# Side-chain swaps in a minibinder against a ferritin/DPS domain-containing protein

The target is a ferritin/DPS domain-containing protein from Nitrospirota.

Target sequence: MKNKEIIDLLNQDLTGEIEAILIYMRNSFVTSQCKPSRTMEEIAKDEMRHAEKLSEMIVDLGGVPSMLHKELDFGQRGVKGYLKKLVSLEKGAIAMYKDHIEKIPDKKIRKLLTHILHEEEEHLEEFTELLKQM

Starting binder sequence: MSEDEEFLEEFKKILKALEKVAEEMKKIREKGGGNPSEKSLERAEKLFKKLEKLFSRVQKRVEKK

This is the structural model for those sequences.
Amino acid sequence: MKNKEIIDLLNQDLTGEIEAILIYMRNSFVTSQCKPSRTMEEIAKDEMRHAEKLSEMIVDLGGVPSMLHKELDFGQRGVKGYLKKLVSLEKGAIAMYKDHIEKIPDKKIRKLLTHILHEEEEHLEEFTELLKQM
Amino acid sequence: MSEDEEFLEEFKKILKALEKVAEEMKKIREKGGGNPSEKSLERAEKLFKKLEKLFSRVQKRVEKK
Repeated sequence: MKNKEIIDLLNQDLTGEIEAILIYMRNSFVTSQCKPSRTMEEIAKDEMRHAEKLSEMIVDLGGVPSMLHKELDFGQRGVKGYLKKLVSLEKGAIAMYKDHIEKIPDKKIRKLLTHILHEEEEHLEEFTELLKQM
Repeated sequence: MSEDEEFLEEFKKILKALEKVAEEMKKIREKGGGNPSEKSLERAEKLFKKLEKLFSRVQKRVEKK
């Protein structure tokens, strides 16, 4: 696998992380219930750290960090709708990271993506538990 | 400072500013407001636009090469 192909996969990851930051922060802001709002905000901070690490890795490989433009979907109005959207995003991220970990041979990159994957799995559990309490 | 270092520094600054907006919202909720302020949403939107502008600026530099 060529560096250009690896950089493309990492930029797909970065795009998803930036999307998550924007959606999780906005949904946190419009959510009046304290526990769901705080959870969305704290998890958004994790996504910010993921975006920083991915950008650093892309730069280290000689690539240019990029973000694909797309319209954001925040989910249906209401905490339950927002949480369902966030669960969907975490499931998508988990699938994407698993796929990229299988494709990318570089050990350093796989280690970073595996760490991120584990955090996304934790995020899915947190959002799923909040949904059960609705 | 290299272009790559400038990008990473600016990116981290924008993310830190978003974090501060989130802290402000937390304090408002703790004081019994319980709802997002229009002003806080505007601050977040401006920071989102700064992110888009940052990435657009980097993309344009690459295309000129």

All structures and effects on binding described here are computed, so they are plausible estimates and not measurements.

## 1. Glu23→Ala + Arg29→Lys + Val58→Ile

Each mutant is compared with the baseline, the best design so far, which at first is the starting binder. In the binder's first helix, Glu23 forms a salt bridge with target Lys45 but lies near the like-charged Glu41, while Arg29 hydrogen-bonds to target Ser37. Val58, in the second helix, rests on target Val64.

Predicted binding is weaker, and the swaps are discarded. Ala23 only grazes target Glu41, Lys29 bonds to target Ser37 and the backbone of Ser28 and Thr31, and Ile58 still meets target Val64. The missing salt bridge is a plausible cost, although no swap is isolated.

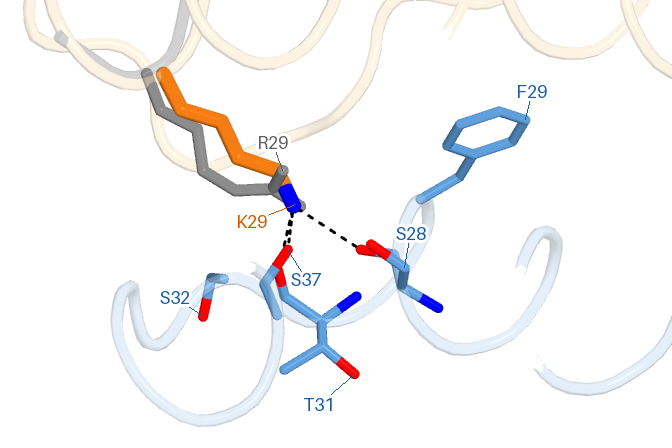
Arg29→Lys beside target Ser28, Phe29, Thr31 and Ser37, with the old side chain in gray, the new one in orange and target residues in blue. Throughout, dashed lines are the polar contacts of just the one model drawn; the text follows the consensus of the predictions, so the two can differ.

## 2. Lys12→Tyr + Arg29→Glu

Binder Lys12, in the first helix, lies against target Glu52 and pairs with target Glu56. Binder Arg29 bonds to target Ser37.

Predicted affinity falls sharply, and the baseline stands. The mutant cannot be placed reliably on the target. Tyrosine cannot form the salt bridge, and glutamate lacks arginine's hydrogen-bond donors, so either swap could be responsible.

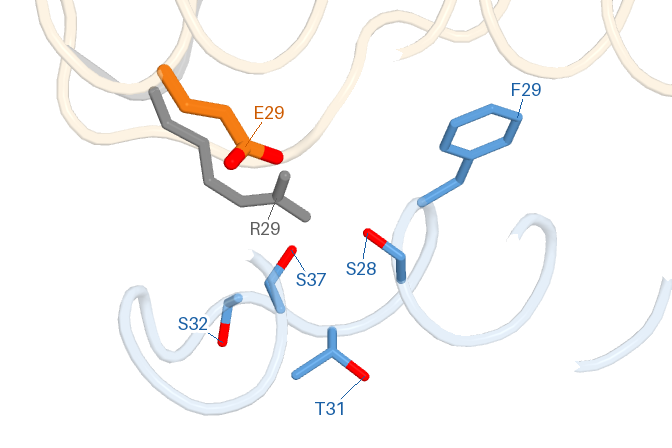
Arg29→Glu with target Ser28, Phe29, Thr31 and Ser37.

## 3. Phe48→Leu

Phe48, in the binder's second helix, packs against Leu22 on a target helix.

The swap is predicted to be deleterious and is not kept. Leu48 still touches target Leu22, so the contacts do not explain the decline. The nonpolar surfaces may simply fit less well in this setting.

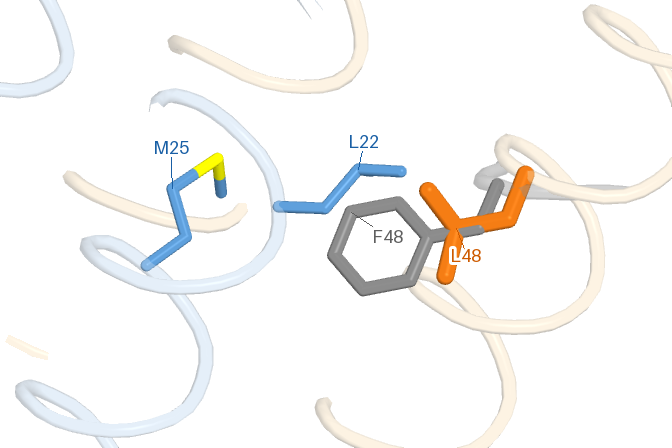
Phe48→Leu next to target Leu22 and Met25.

## 4. Glu23→Lys + Arg29→Lys + Phe48→Leu

In the baseline, binder Glu23 pairs with target Lys45, binder Arg29 bonds to target Ser37, and binder Phe48 covers target Leu22.

The modelled interface deteriorates, leaving the baseline in place. The docking is too uncertain to assign new contacts. Leu48 is already unfavorable alone, and Lys23 would bring a positive charge toward target Lys45, although it might also attract target Glu41.

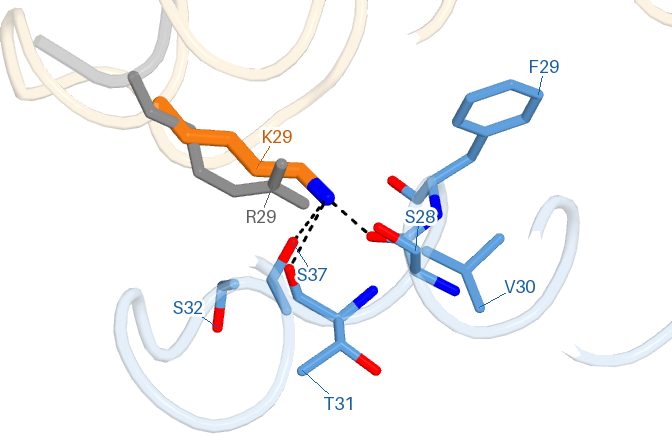
Arg29→Lys alongside target Ser28 to Ser32 and Ser37.

## 5. Leu8→Ala + Val21→Arg

Both positions lie in the binder's first helix. Leu8 sits against target Ser55 and Glu56, and Val21 against the ring of target Phe29.

Predicted binding is much weaker, and neither swap is retained. No dependable arrangement of the complex emerges. Alanine probably leaves a gap, while arginine puts a long, charged chain at a nonpolar contact, and their effects cannot be separated.

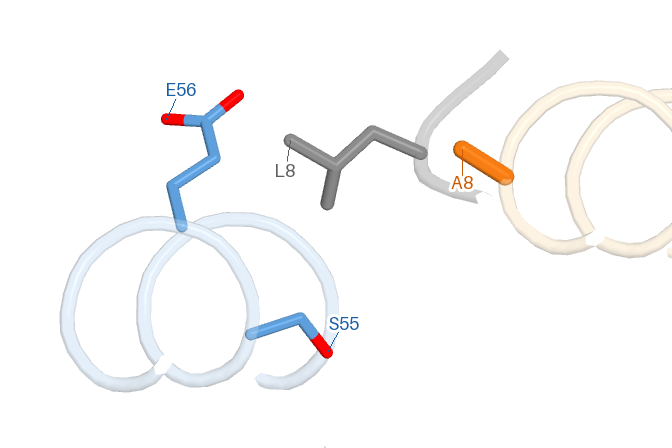
Leu8→Ala opposite target Ser55 and Glu56.

## 6. Glu19→Arg

Glu19, midway along the binder's first helix, leans on target Lys45.

This charge reversal is predicted to be neutral, so the baseline keeps glutamate. Arg19 reaches target Met48 and forms a salt bridge with target Glu52. The new partners apparently just make up for the old one, which shows that an added salt bridge need not be a net gain.

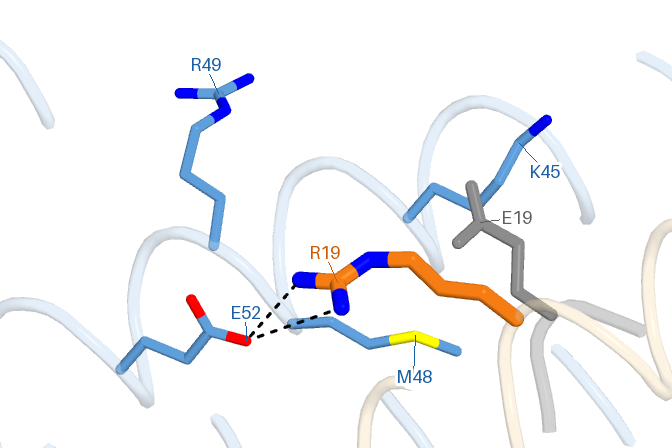
Glu19→Arg among target Lys45, Met48, Arg49 and Glu52.

## 7. Lys12→Asn

Binder Lys12 extends along target Glu52 and forms a salt bridge with target Glu56.

Predicted affinity drops steeply, and lysine stays. With asparagine, the binder's position on the target becomes uncertain. This lone swap, consistent with mutant 2, suggests that the acidic patch needs a long, positively charged partner. Asparagine is polar but has neither the reach nor the charge.

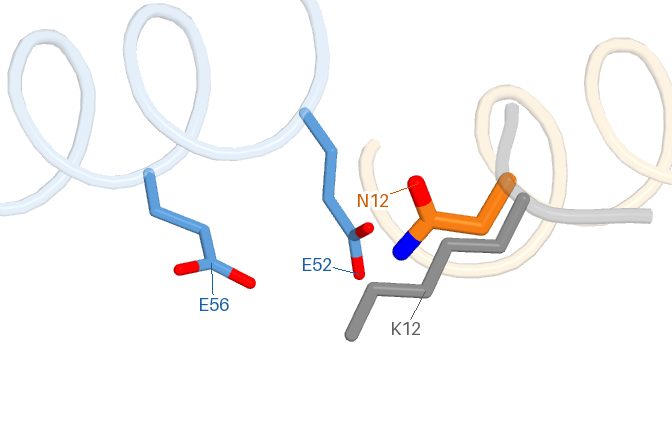
Lys12→Asn facing target Glu52 and Glu56.

## 8. Met25→Glu

Binder Met25, late in the first helix, touches target Phe29.

Predicted binding is stronger, and this mutant becomes the baseline. Glu25 touches the same ring, presumably through its methylene groups, and acquires no new partner. The contacts therefore leave the gain unexplained. One possibility is that glutamate steadies the helix by pairing with binder Arg29 a turn away.

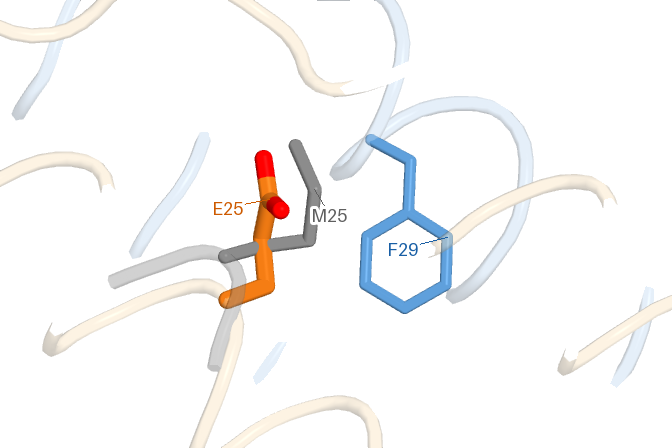
Met25→Glu beside target Phe29.

## 9. Phe11→Arg + Leu15→Asn

These residues are a turn apart in the binder's first helix. Phe11 covers target Ala51 and Ser55, and Leu15 lies on target Met48 and Glu52.

The pair is predicted to be strongly deleterious and is dropped. The complex has no well-defined geometry. Burying charged and polar groups in place of two hydrophobic side chains probably costs both packing and favorable contact with water.

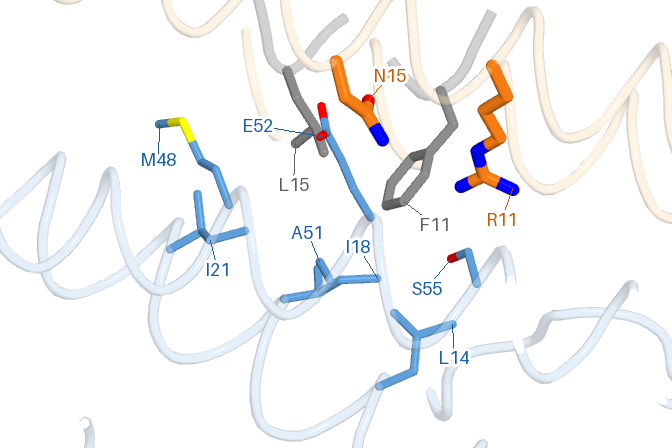
Phe11→Arg + Leu15→Asn, laid onto the earlier design's pose, near target Ile21, Met48, Ala51, Glu52 and Ser55.

## 10. Leu15→Phe + Ala22→Tyr + Glu25→Gln

Binder Leu15 contacts target Met48 and Glu52. Further along the helix, Ala22 nestles among target Met25, Phe29 and Glu41, and binder Glu25 borders the same Phe29.

The modelled interface deteriorates markedly, so the baseline is unchanged. No trustworthy placement is found. The added rings may crowd the interface, particularly where alanine sat, but the loss of charge at binder position 25 could also contribute.

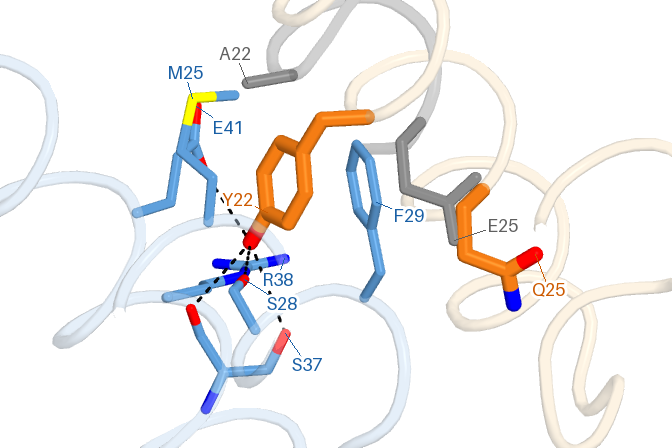
Ala22→Tyr + Glu25→Gln with target Met25, Phe29, Ser37 and Glu41.

## 11. Leu8→Gln

Binder Leu8 now packs against target Ser55, Glu56 and Val59.

Predicted affinity falls a long way, and leucine is retained. Gln8 hydrogen-bonds to the side chain and backbone of target Ser55 but no longer reaches Val59. Binder Lys12 also stops packing on target Glu56, while binder Glu30 gains a salt bridge with target Arg38. The new polar contacts seem a poor exchange for leucine's nonpolar bulk, which the alanine of mutant 5 also lacks.

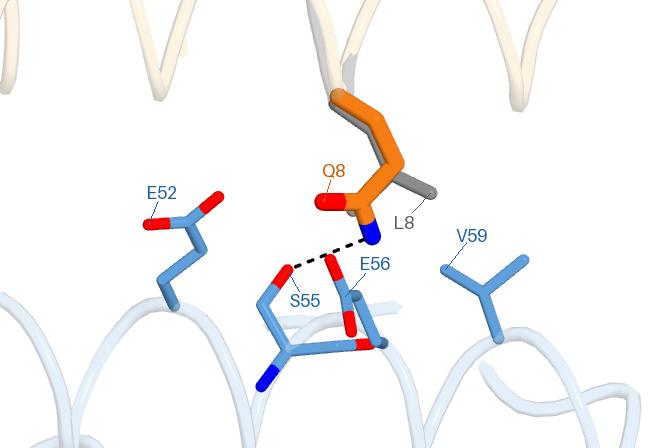
Leu8→Gln against target Glu52, Ser55, Glu56 and Val59.

## 12. Leu15→Met + Glu25→Gly

Binder Leu15 spans target Met48 and Glu52, and binder Glu25 rests on target Phe29.

Binding is predicted to be weaker, and the mutant is set aside. Met15 keeps only target Met48, and Gly25 leaves the ring, just brushing target Glu41. Binder Arg29 gains a salt bridge with that glutamate but releases the target backbone at Ser28, Phe29 and Thr31. Glycine may loosen this end of the helix, although methionine could share the blame.

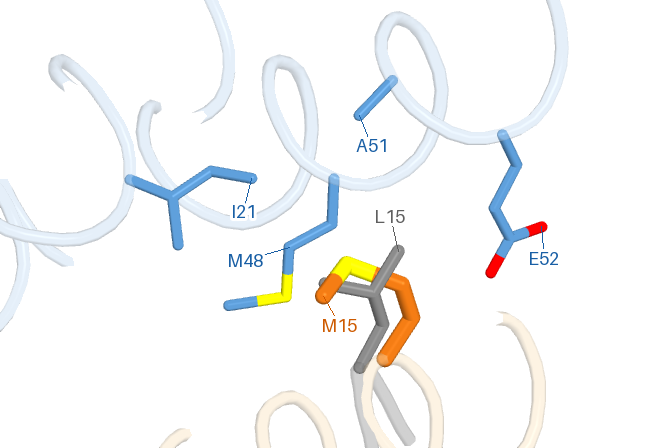
Leu15→Met near target Ile21, Met48, Ala51 and Glu52.

## 13. Leu15→Trp + Phe48→Gly + Glu52→Gln

Binder Leu15 sits on target Met48 and Glu52. In the binder's second helix, Phe48 meets target Leu22, and the binder's own Glu52 hydrogen-bonds to His69 in a target loop.

Predicted binding is far weaker, and none of the swaps is carried forward. The binder's orientation is left unresolved. Tryptophan may be too bulky, and glycine removes a side chain while destabilizing a helix. Any effect of glutamine is hidden by these more drastic changes.

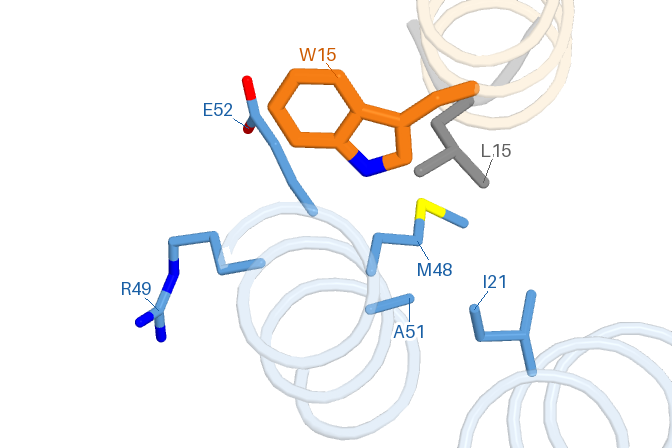
Leu15→Trp with target Ile21, Met48, Ala51 and Glu52.

## 14. Asp4→Glu + Leu15→Lys + Ala22→Val

Along the binder's first helix, Asp4 touches target Val59, Leu15 touches target Met48 and Glu52, and Ala22 touches target Met25, Phe29 and Glu41.

Predicted affinity falls, and the baseline holds. Glu4 keeps its contact, Lys15 adds a salt bridge with target Glu52, and Val22 trades target Phe29 for Lys45. Elsewhere, contacts appear and disappear, with binder Phe11 leaving target Ser55 and binder Lys12 no longer packing on target Glu56. Together the swaps may shift the helix enough to outweigh the new charge pair.

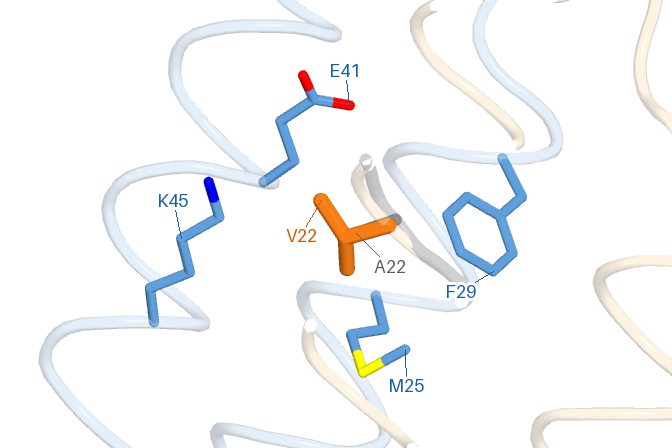
Ala22→Val among target Met25, Phe29, Glu41 and Lys45.

## 15. Phe55→Leu

Phe55, in the binder's second helix, lies between target Leu14 and Ile18 on a helix and target Pro65, Ser66 and Met67 on a loop.

The swap is predicted to be highly deleterious, and phenylalanine remains. Leu55 reaches only target Ser66 and Met67, and binder Leu15, Ala22 and Glu52 also lose some packing. Hydrophobicity alone appears insufficient here, since the broad ring spans a pocket that leucine only partly fills.

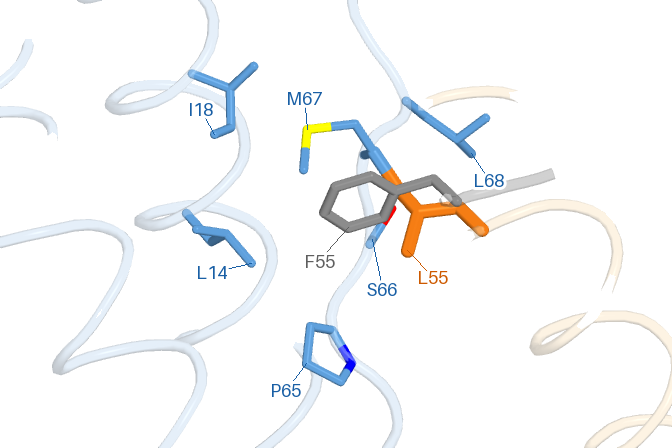
Phe55→Leu with target Leu14, Ile18 and Pro65 to Leu68.

## 16. Lys26→Arg

Binder Lys26, toward the end of the first helix, lies against target Arg38.

The modelled interface improves, and the mutant is the new baseline. Arg26 stays beside target Arg38, despite their like charges, and also packs on and forms a salt bridge with target Glu41. Its longer reach and broad guanidinium group probably make this possible. The gain apparently outweighs the nearness of target Lys45, the lost contact of binder Ala22 with target Met25, and that of binder Glu52 with target His69.

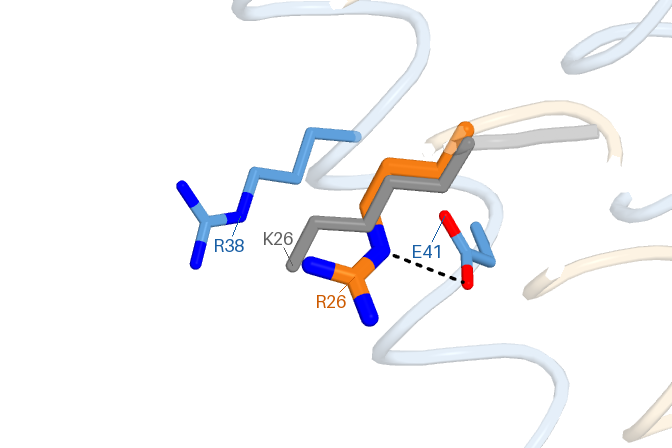
Lys26→Arg near target Arg38 and Glu41.

## 17. Asp4→Pro + Ala44→Met + Glu45→Asp

Binder Asp4 contacts target Val59. In the second helix, Ala44 touches target Phe29, while Glu45 has no consistent target partner.

Predicted affinity rises, and all three swaps enter the baseline. Pro4, near the start of the helix where proline is usually tolerated, still meets target Val59, and Asp45 remains without a partner. Met44 extends across target Leu22, Met25, Arg26 and Phe29, and binder Arg26 gains hydrogen bonds to target Ser37. Methionine filling unused space is an attractive explanation, but it is not tested alone.

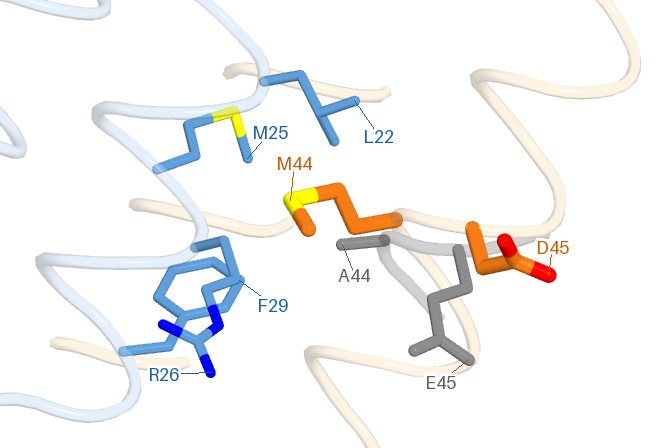
Ala44→Met + Glu45→Asp with target Leu22, Met25, Arg26 and Phe29.

## 18. Glu25→Met

This swap restores the starting residue at binder position 25, where glutamate contacts target Phe29.

Predicted binding is much weaker, so glutamate is kept. The methionine touches both target Met25 and Phe29, but binder Val21 loses that ring as binder Pro36 gains it, and binder Arg26 loses its hydrogen bonds to target Ser37. The result agrees with mutant 8 and suggests that glutamate helps position its neighbors.

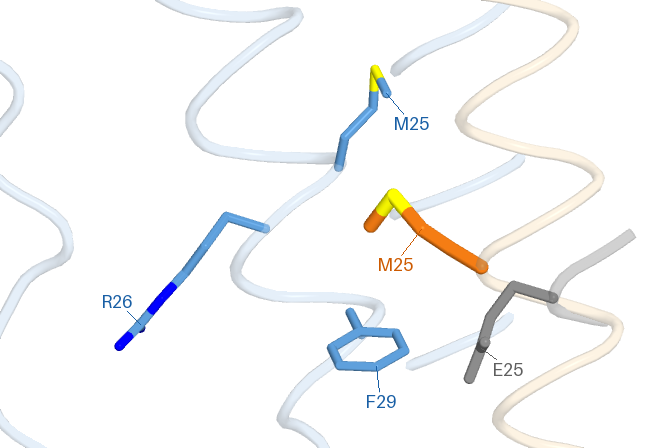
Glu25→Met beside target Met25, Arg26 and Phe29.

## 19. Phe48→Val + Val58→Tyr

In the binder's second helix, Phe48 packs against target Leu22 and Val58 against target Val64.

The pair is predicted to be beneficial and joins the baseline. Val48 still touches target Leu22, while Tyr58 covers both Val64 and Pro65 of the target loop. Aromatic rings often stack well on proline, which may account for the gain. Although leucine at binder position 48 was unfavorable earlier, the neighboring Met44 might now compensate for a smaller residue. Neither swap is isolated.

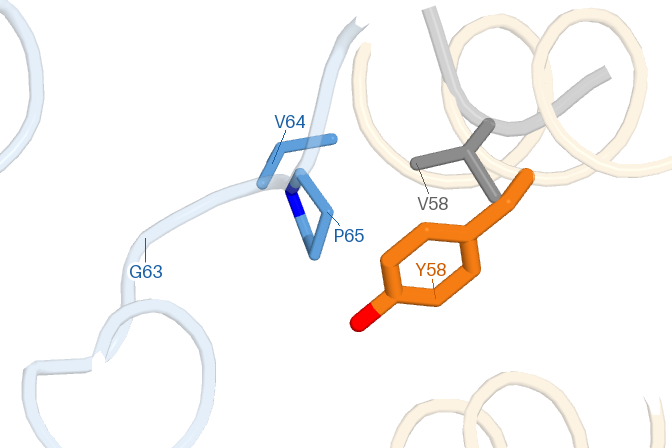
Phe48→Val + Val58→Tyr in close-up, showing Val58→Tyr against target Gly63, Val64 and Pro65.

## The resulting design

Mutant 19 is the best overall, with a confidently modelled interface and much stronger predicted binding than the starting binder. It carries Asp4→Pro + Met25→Glu + Lys26→Arg + Ala44→Met + Glu45→Asp + Phe48→Val + Val58→Tyr.

Final binder sequence: MSEPEEFLEEFKKILKALEKVAEEERKIREKGGGNPSEKSLERMDKLVKKLEKLFSRYQKRVEKK

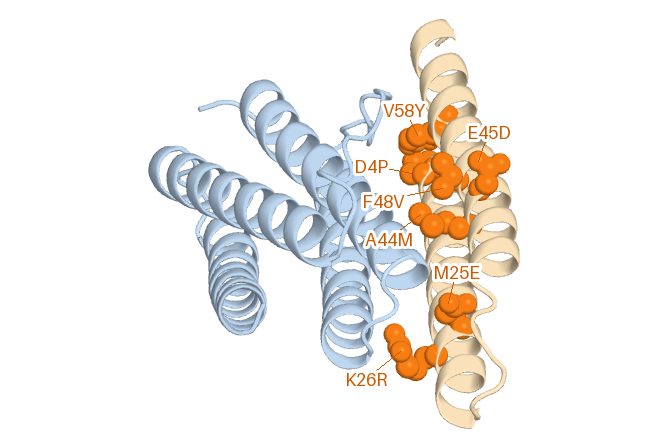
The whole final complex, with the target in pale blue, the binder in pale orange and side chains that differ from the start as orange spheres.

## What the target wants from a binder

Single swaps give the clearest guidance. The predictions favor leucine at binder position 8 against target Ser55, Glu56 and Val59, a long cationic side chain at 12 for target Glu52 and Glu56, and an aromatic ring at 55 between the target's helix and loop. They also prefer glutamate to methionine at binder position 25, and arginine to lysine at 26, within reach of target Glu41. Binder position 19 accepts either charge.

Combined swaps give more tentative support to binder Met44 over the patch around target Leu22 and Phe29, and to binder Tyr58 on target Val64 and Pro65, with valine at 48 tolerated in their company. They also favor keeping binder Phe11 and Leu15 as nonpolar packing residues, Ala22 small, Glu23 paired with target Lys45, and Arg29 as a hydrogen-bond donor.

The modelled results argue against removing the charge at binder position 12, shrinking the ring at 55, crowding 15 and 22, or putting glycine in the helices. They also caution against giving up well-fitted nonpolar packing for a new hydrogen bond or salt bridge.